# Editing a minibinder against a molybdopterin-binding protein

Target, a molybdopterin-binding protein from Bacillota: MIDTATIIPTGDEIKAGIVFDTDSAAVVQQLVRYNPEMQITRIAPVTDEEDKIEQAIRKAAAASDLVVLIGGSGGGHRYSSTLGKDFTHTALEAMLSPSASRQLFGKNGHLWSCLVCGRLGDALVLNLPGPFVEASAAIEAFVKNAASDDLERINAAMAEAVRKQYP

Starting binder: DNEEITLKELLEVLKKKELKFEVVKLKNGTIVFVYDKNGNIILGFFFNKKGRVYALDPNTTFKFGDDDDDYSVDGSKVLKIIKRFL

The two are predicted to dock like this:
């Protein structure tokens, strides 16, 4: 049963207020439809620095049943140098045990998203892509599959939902 | 000093701006979701049981379902947030 959630938006442009965090609103919408009594914390956006993102995830997992990381799933140079464009899932997989992950490649052959879900202690941790239509599709797929408590099924459903948003 | 916005006042502002919205009543309060012209959600406002409003903006920590005032926004900030989307 998921009764508490923390949303961790990431990105220097979101932190600076240059880009609005519409993804968090979509996440809240899906989570309250899933559990109308859920207590949701959305923290201030975290800069694209691996150590700060990791610290935020660990703090959130200690306080919540669910942690939703928005952004940083791959496809560019927006991440800190330590998380790199193609290695974000490796860092998440190192933190989470057990976990499931999937890499999604776009038409240009580049990694567009790496989606991970897994456990950090008792908390379920997952990431969403930064683009709104992808994040919205991913979280909708999550809530439809969350009752299964099956990381592989959840990860597969979220990845398929994201892939369908690709041109 | 009367800068808090009521749910009714928020809805009147959204209607005047011709924004699509959805009002969701929950046990812990009321959420108003605001949509753009394409039907994509862009903002959420939560009114707790005490009538205090929280907004999902880029720089504000938000706790939905919590009565903690440290994370609330006042009515003047709500209007500024709405204005930035228009």

All structures and binding effects here are model predictions, and experiments might show something different.

## The binder's strands and loops

Variant 1 makes the binder strand edits F33K and F62A. The parent sequence, meaning the best design so far, is the starting binder, which has no reliable pose and so no assignable contacts. Is the variant a better binder, a worse one, or equivalent?

Prediction: A worse binder. It also lacks a reliable pose, so contacts cannot explain the decline.

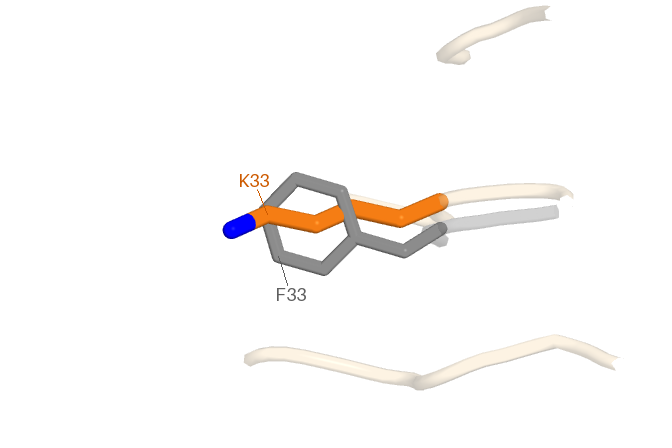
F33K, with no target residue near enough to draw; close-ups show old side chains in gray, new ones in orange and target residues in blue. Throughout, dashed lines are the polar contacts of just the one model drawn; the description keeps to bonds found in a majority of the models.

Variant 2 combines E22K in a binder strand with I41L in a loop, neither site having known contacts. How does it fare against the target compared with the parent sequence?

Prediction: It fares worse. Its placement remains uncertain, and the charge reversal cannot be separated from the reshaped hydrophobic side chain.

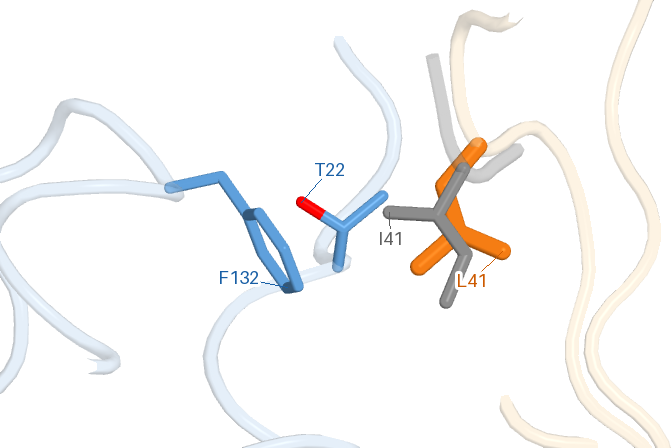
I41L near target T22 and F132.

Variant 3 brings L43N to a binder strand and P58L and G65N to loops, again with no established contacts. How do these edits rate for binding?

Prediction: Highly beneficial, most likely. A credible pose appears. The L58 backbone hydrogen-bonds to target R42, N65 bonds to the backbone of target P36 and M38, and N43 grazes target A25. Replacing proline and glycine changes the shapes a backbone can adopt, which may let these loops follow the target, though no edit earns individual credit. All three carry forward.

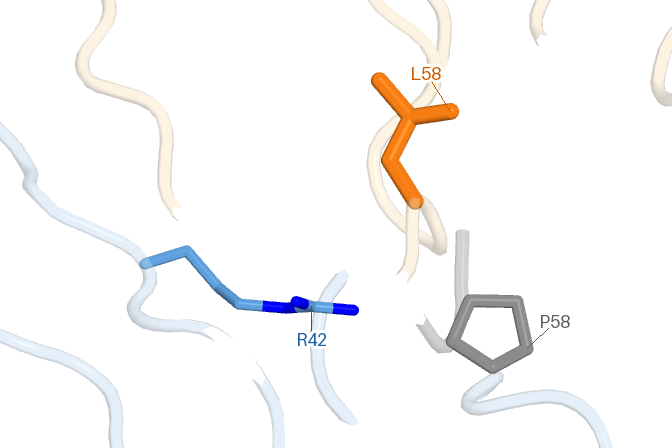
P58L beside target R42.

## Around the target's strand

Variant 4 carries N59S, F62Q and R84I. In the parent sequence, loop residue N59 hydrogen-bonds to the backbone of target I14 and K15. F62 pairs backbones with target R42 and rests against it, while helical R84 lies against target F20. Is binding gained or reduced?

Prediction: Greatly reduced. The pose becomes unreliable. Serine may be too short to reach the target backbone, but three contact sites change together.

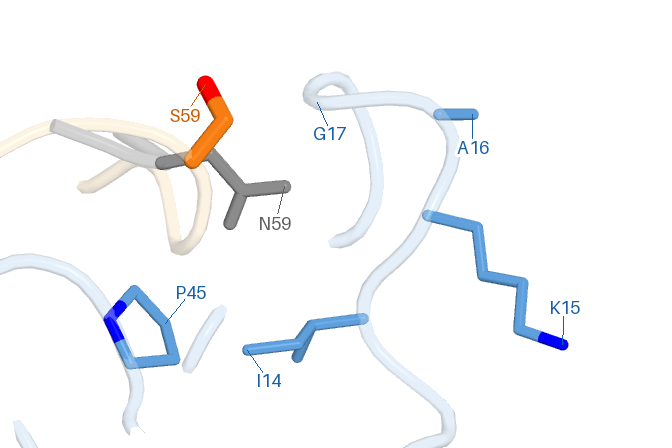
N59S near target I14, K15, A16, G17 and P45.

Variant 5 tries N43Y, F62Y and N65D. Binder N43 skims target A25, F62 sits on target R42, and N65 bonds to the backbone of target P36 and M38. How does it compare with the parent sequence?

Prediction: It probably underperforms by a wide margin. No dependable placement remains. Aspartate cannot donate hydrogen bonds to backbone carbonyls as asparagine can, which is one possible cause, and either tyrosine might crowd the interface.

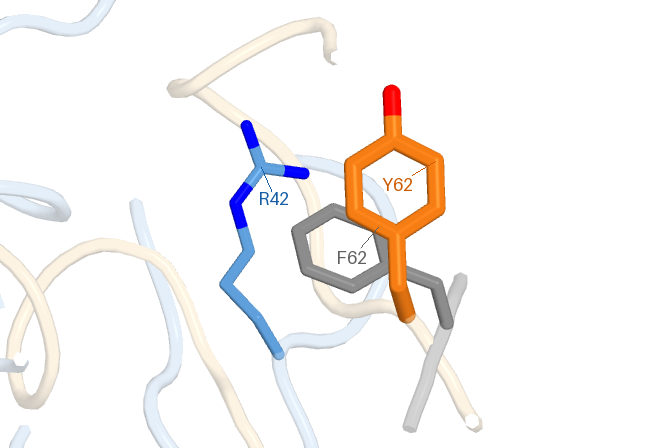
F62Y beside target R42.

Variant 6 pairs I31E with F62Y. Binder strand residue I31 lightly touches target V28, and F62 lies along target R42. What happens to recognition of the target?

Prediction: Recognition suffers badly. The model again cannot place the binder confidently. A charge beside hydrophobic V28 could be costly. F62Y is also suspect after appearing in both this variant and the previous one, but neither isolates it.

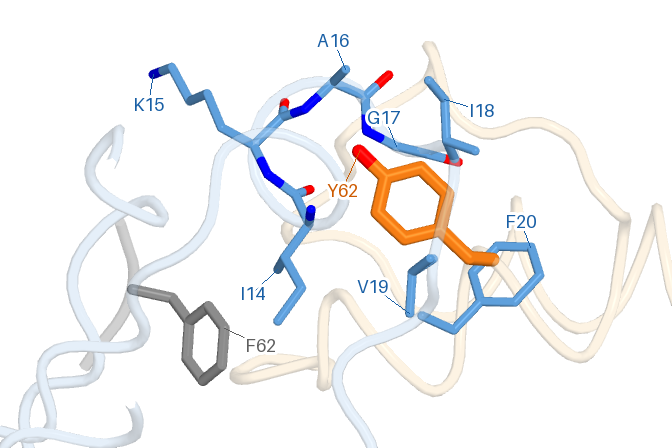
F62Y with target residues I14 through F20.

Variant 7 contains F33G, L58I and F62W. Binder F33 covers target V28, Q29 and V32, while L58 and F62 both bond to target R42 through their backbones. Better binder, worse binder, or equivalent?

Prediction: A much worse binder. It has no trustworthy pose. Glycine removes the ring that covered the target helix and tends to destabilize strands. The branching of isoleucine or bulk of tryptophan may add to the loss.

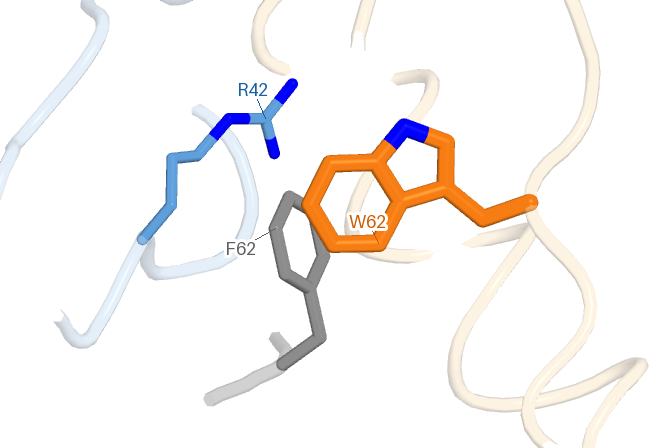
F62W beside target R42.

Variant 8 introduces E22W and N59M. Binder E22 forms a salt bridge with target R33 and a hydrogen bond with target Q29. N59 bonds to the backbone of target I14 and K15. How does this variant fare?

Prediction: It fares far worse. Its position on the target becomes uncertain. Tryptophan cannot form the salt bridge and methionine lacks asparagine's amide, so lost polar contacts are a plausible explanation.

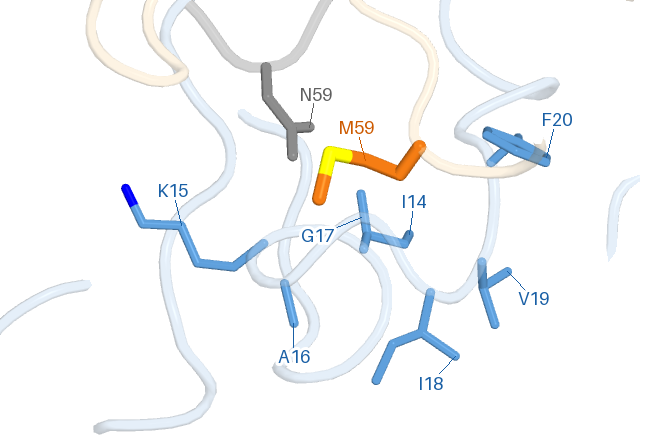
N59M with target residues I14 through F20.

## Across the target's helix

Variant 9 makes the edits Y35W and D67N. Binder strand residue Y35 hydrogen-bonds to target Q29, and loop residue D67 brushes target Q39. How would you rate the pair for binding?

Prediction: Harmful, most likely. W35 only grazes Q29, and N67 has no consistent target contact. The lost hydrogen bond may matter, but so may the larger ring or the missing charge.

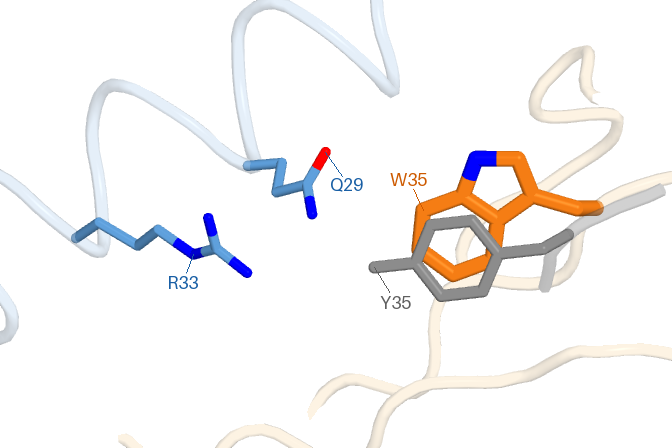
Y35W near target Q29 and R33.

Variant 10 combines L26F and D57R. Binder strand residue L26 rests on target V32, and loop residue D57 on target D21. Is binding gained or reduced?

Prediction: Reduced. F26 still meets V32, while R57 lies against target F20. Binder F33 trades target V32 for A25, and L56 loses its packing on target A25 and V28. Binder N59 and N65 gain contacts with target P45 and Q39, respectively. The larger side chains may shift the binder enough to loosen its hydrophobic fit.

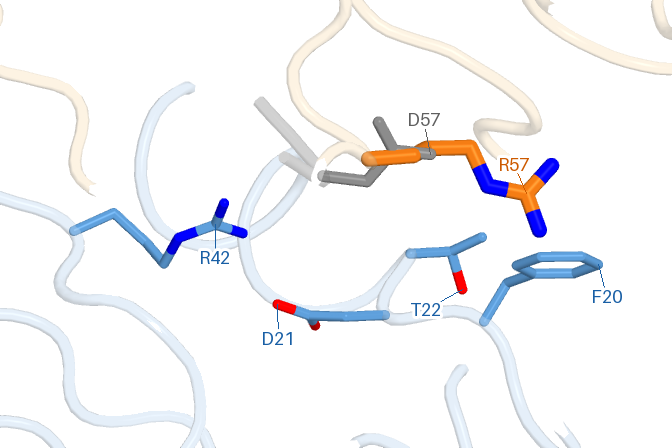
D57R near target F20, D21, T22 and R42.

Variant 11 has F33L, I42Y and D67N. Binder F33 lies over target V28, Q29 and V32, strand residue I42 just reaches target T22, and D67 skims target Q39. How does it compare with the parent sequence?

Prediction: It probably underperforms severely. No reliable pose survives. Every variant replacing F33 has done worse, suggesting that the ring is useful, although other edits have always accompanied its removal.

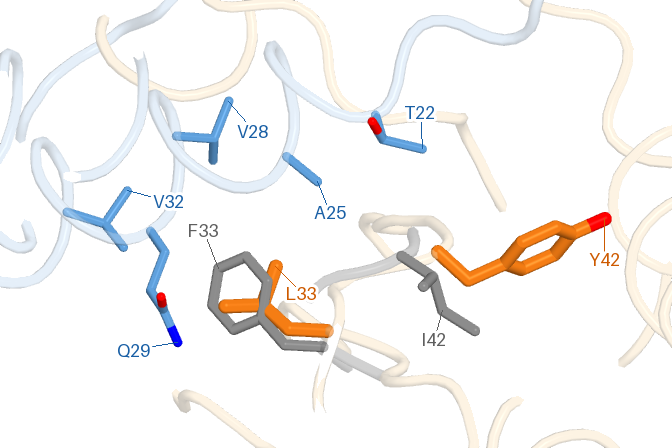
F33L and I42Y near target T22, A25, V28, Q29 and V32.

Variant 12 joins N59Q with F64L. Binder N59 bonds to the backbone of target I14 and K15. Strand residue F64 nestles against target V28 and I40 and pairs backbones with I40. How is recognition affected?

Prediction: Recognition improves. L64 keeps the backbone pairing and packs against target V32 and I40. Q59 trades the hydrogen bonds for light contacts around target I14, K15 and P45. Binder L56 gains target S24, while F33, D57 and T61 each lose some packing. Leucine may fit the hydrophobic patch more comfortably, but its effect is not isolated. Both edits enter the parent sequence.

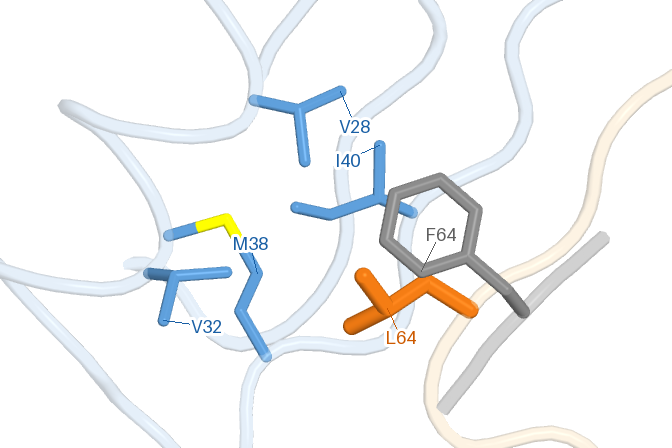
F64L among target V28, V32, M38 and I40.

Variant 13 carries Y35L, I41Y and I42V. Binder Y35 bonds to target Q29, I41 packs against target A25, A26, Q29 and F132, and I42 grazes target T22 and A25. Better binder, worse binder, or equivalent?

Prediction: A worse binder. L35 merely brushes Q29, and V42 only skims T22. Y41 contacts T22, A25 and F132 but leaves A26 and Q29. Packing on target V28 increases, while binder L26, N40 and L56 lose contacts. Tyrosine may be too large to let the loop sit close to the helix.

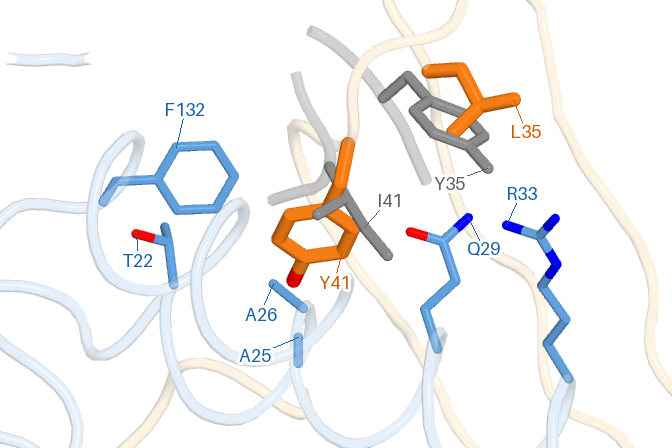
I41Y and Y35L near target T22, A25, A26, Q29, R33 and F132.

## Around the edges of the interface

Variant 14 makes the edits N28K and F62V. Binder loop residue N28 has no stable target contact, while F62 both packs and pairs backbones with target R42. How does it fare?

Prediction: It fares better. K28 hydrogen-bonds to the backbone of target M38. V62 keeps the backbone pairing with R42 without the packing, so the ring appears dispensable. Binder D57 regains target D21, and T61 engages target I43 and A44. Lysine's reach and valine's preference for strands could both contribute. Both edits are kept.

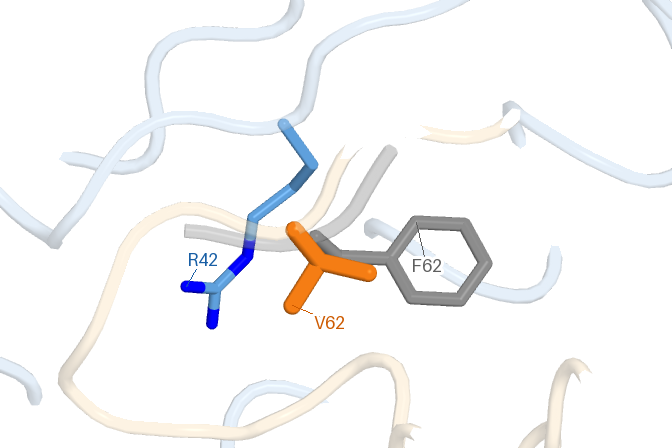
F62V beside target R42.

Variant 15 combines Y35K, I41A and D57A. Binder Y35 bonds to target Q29, I41 lies against target A25, Q29 and F132, and D57 rests on target D21. How do these edits rate for binding?

Prediction: Beneficial, most likely. A41 packs on A25 and Q29, and its backbone now bonds to target A26 and Q29. The binder's G39 backbone also bonds to Q29, I42 packs on F132, and Q59 bonds to the backbone of target K15. K35 and A57 make only light contacts, so the tyrosine's hydrogen bond is evidently not essential.

A small residue at 41 may let the loop approach the helix, consistent with the tyrosine result, and removing D57 may ease repulsion from D21. The contributions cannot be separated, and all three edits carry forward.

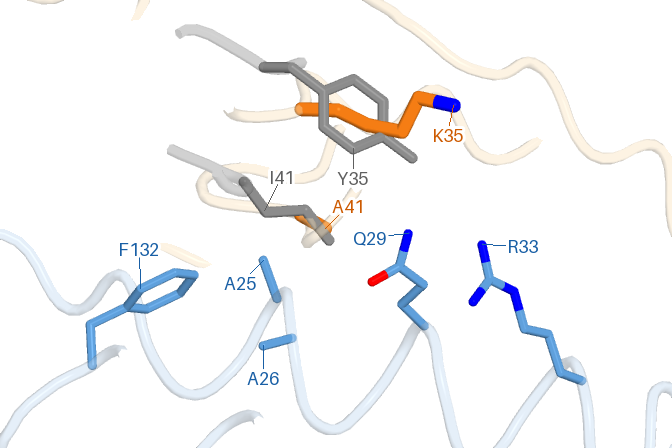
I41A and Y35K near target A25, A26, Q29, R33 and F132.

Variant 16 introduces R84L and F85W in the binder's second helix, where both original residues lean on target F20. Is binding gained or reduced?

Prediction: Neither; it is about the same. W85 still packs on F20, L84 has no lasting target contact, and binder Q59 loses its bond to target K15. The larger ring might offset those losses, or they may matter little. The parent sequence stays as it is.

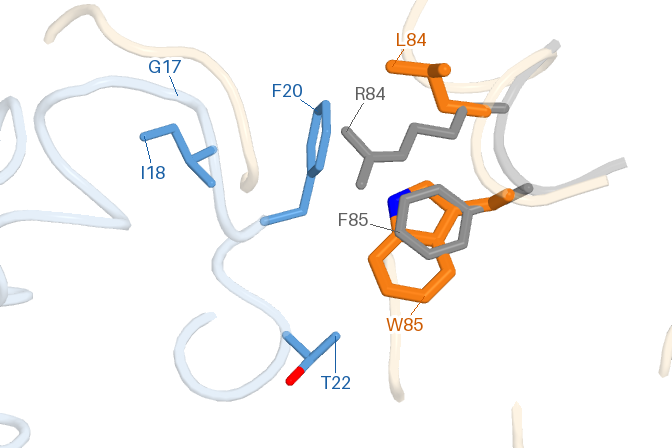
F85W and R84L near target G17, I18, F20 and T22.

## What the target wants from a binder

The best design is variant 15, which has a confident modelled interface and is predicted to bind far better than the start. It carries N28K, Y35K, I41A, L43N, D57A, P58L, N59Q, F62V, F64L and G65N.

Final binder: DNEEITLKELLEVLKKKELKFEVVKLKKGTIVFVKDKNGNAINGFFFNKKGRVYALALQTTVKLNDDDDDYSVDGSKVLKIIKRFL

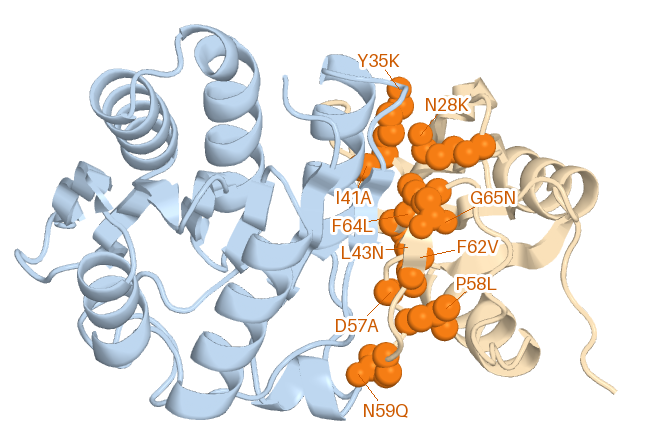
The final complex, with the target pale blue, the binder pale orange and side chains that differ from the start as orange spheres.

The predictions favor backbone pairing with the target's strand, through binder V62 with target R42 and binder L64 with target I40. Moderate-sized hydrophobic side chains suit both positions. The backbones of binder L56, L58 and T60 also hold R42.

On the target's helix, they favor hydrophobic cover for A25, V28 and V32 from binder L26, F33 and L56, and a small residue at binder 41 that lets the loop backbone reach target A26 and Q29. Binder N40 and I42 meet target F132, and an aromatic residue at binder 85 meets target F20.

At the edges, the favored side chains are an acid at binder 22 for target R33, and hydrogen-bond donors at binder 28 and 59 for the target backbone at P36 and M38, and at I14 and K15, respectively.

The predictions disfavor variants that remove binder F33 or E22, put bulky residues at 41 or 57, put tyrosine or tryptophan at 62, or add acids at 31 or 65. Because every variant combines edits, these preferences remain inferences.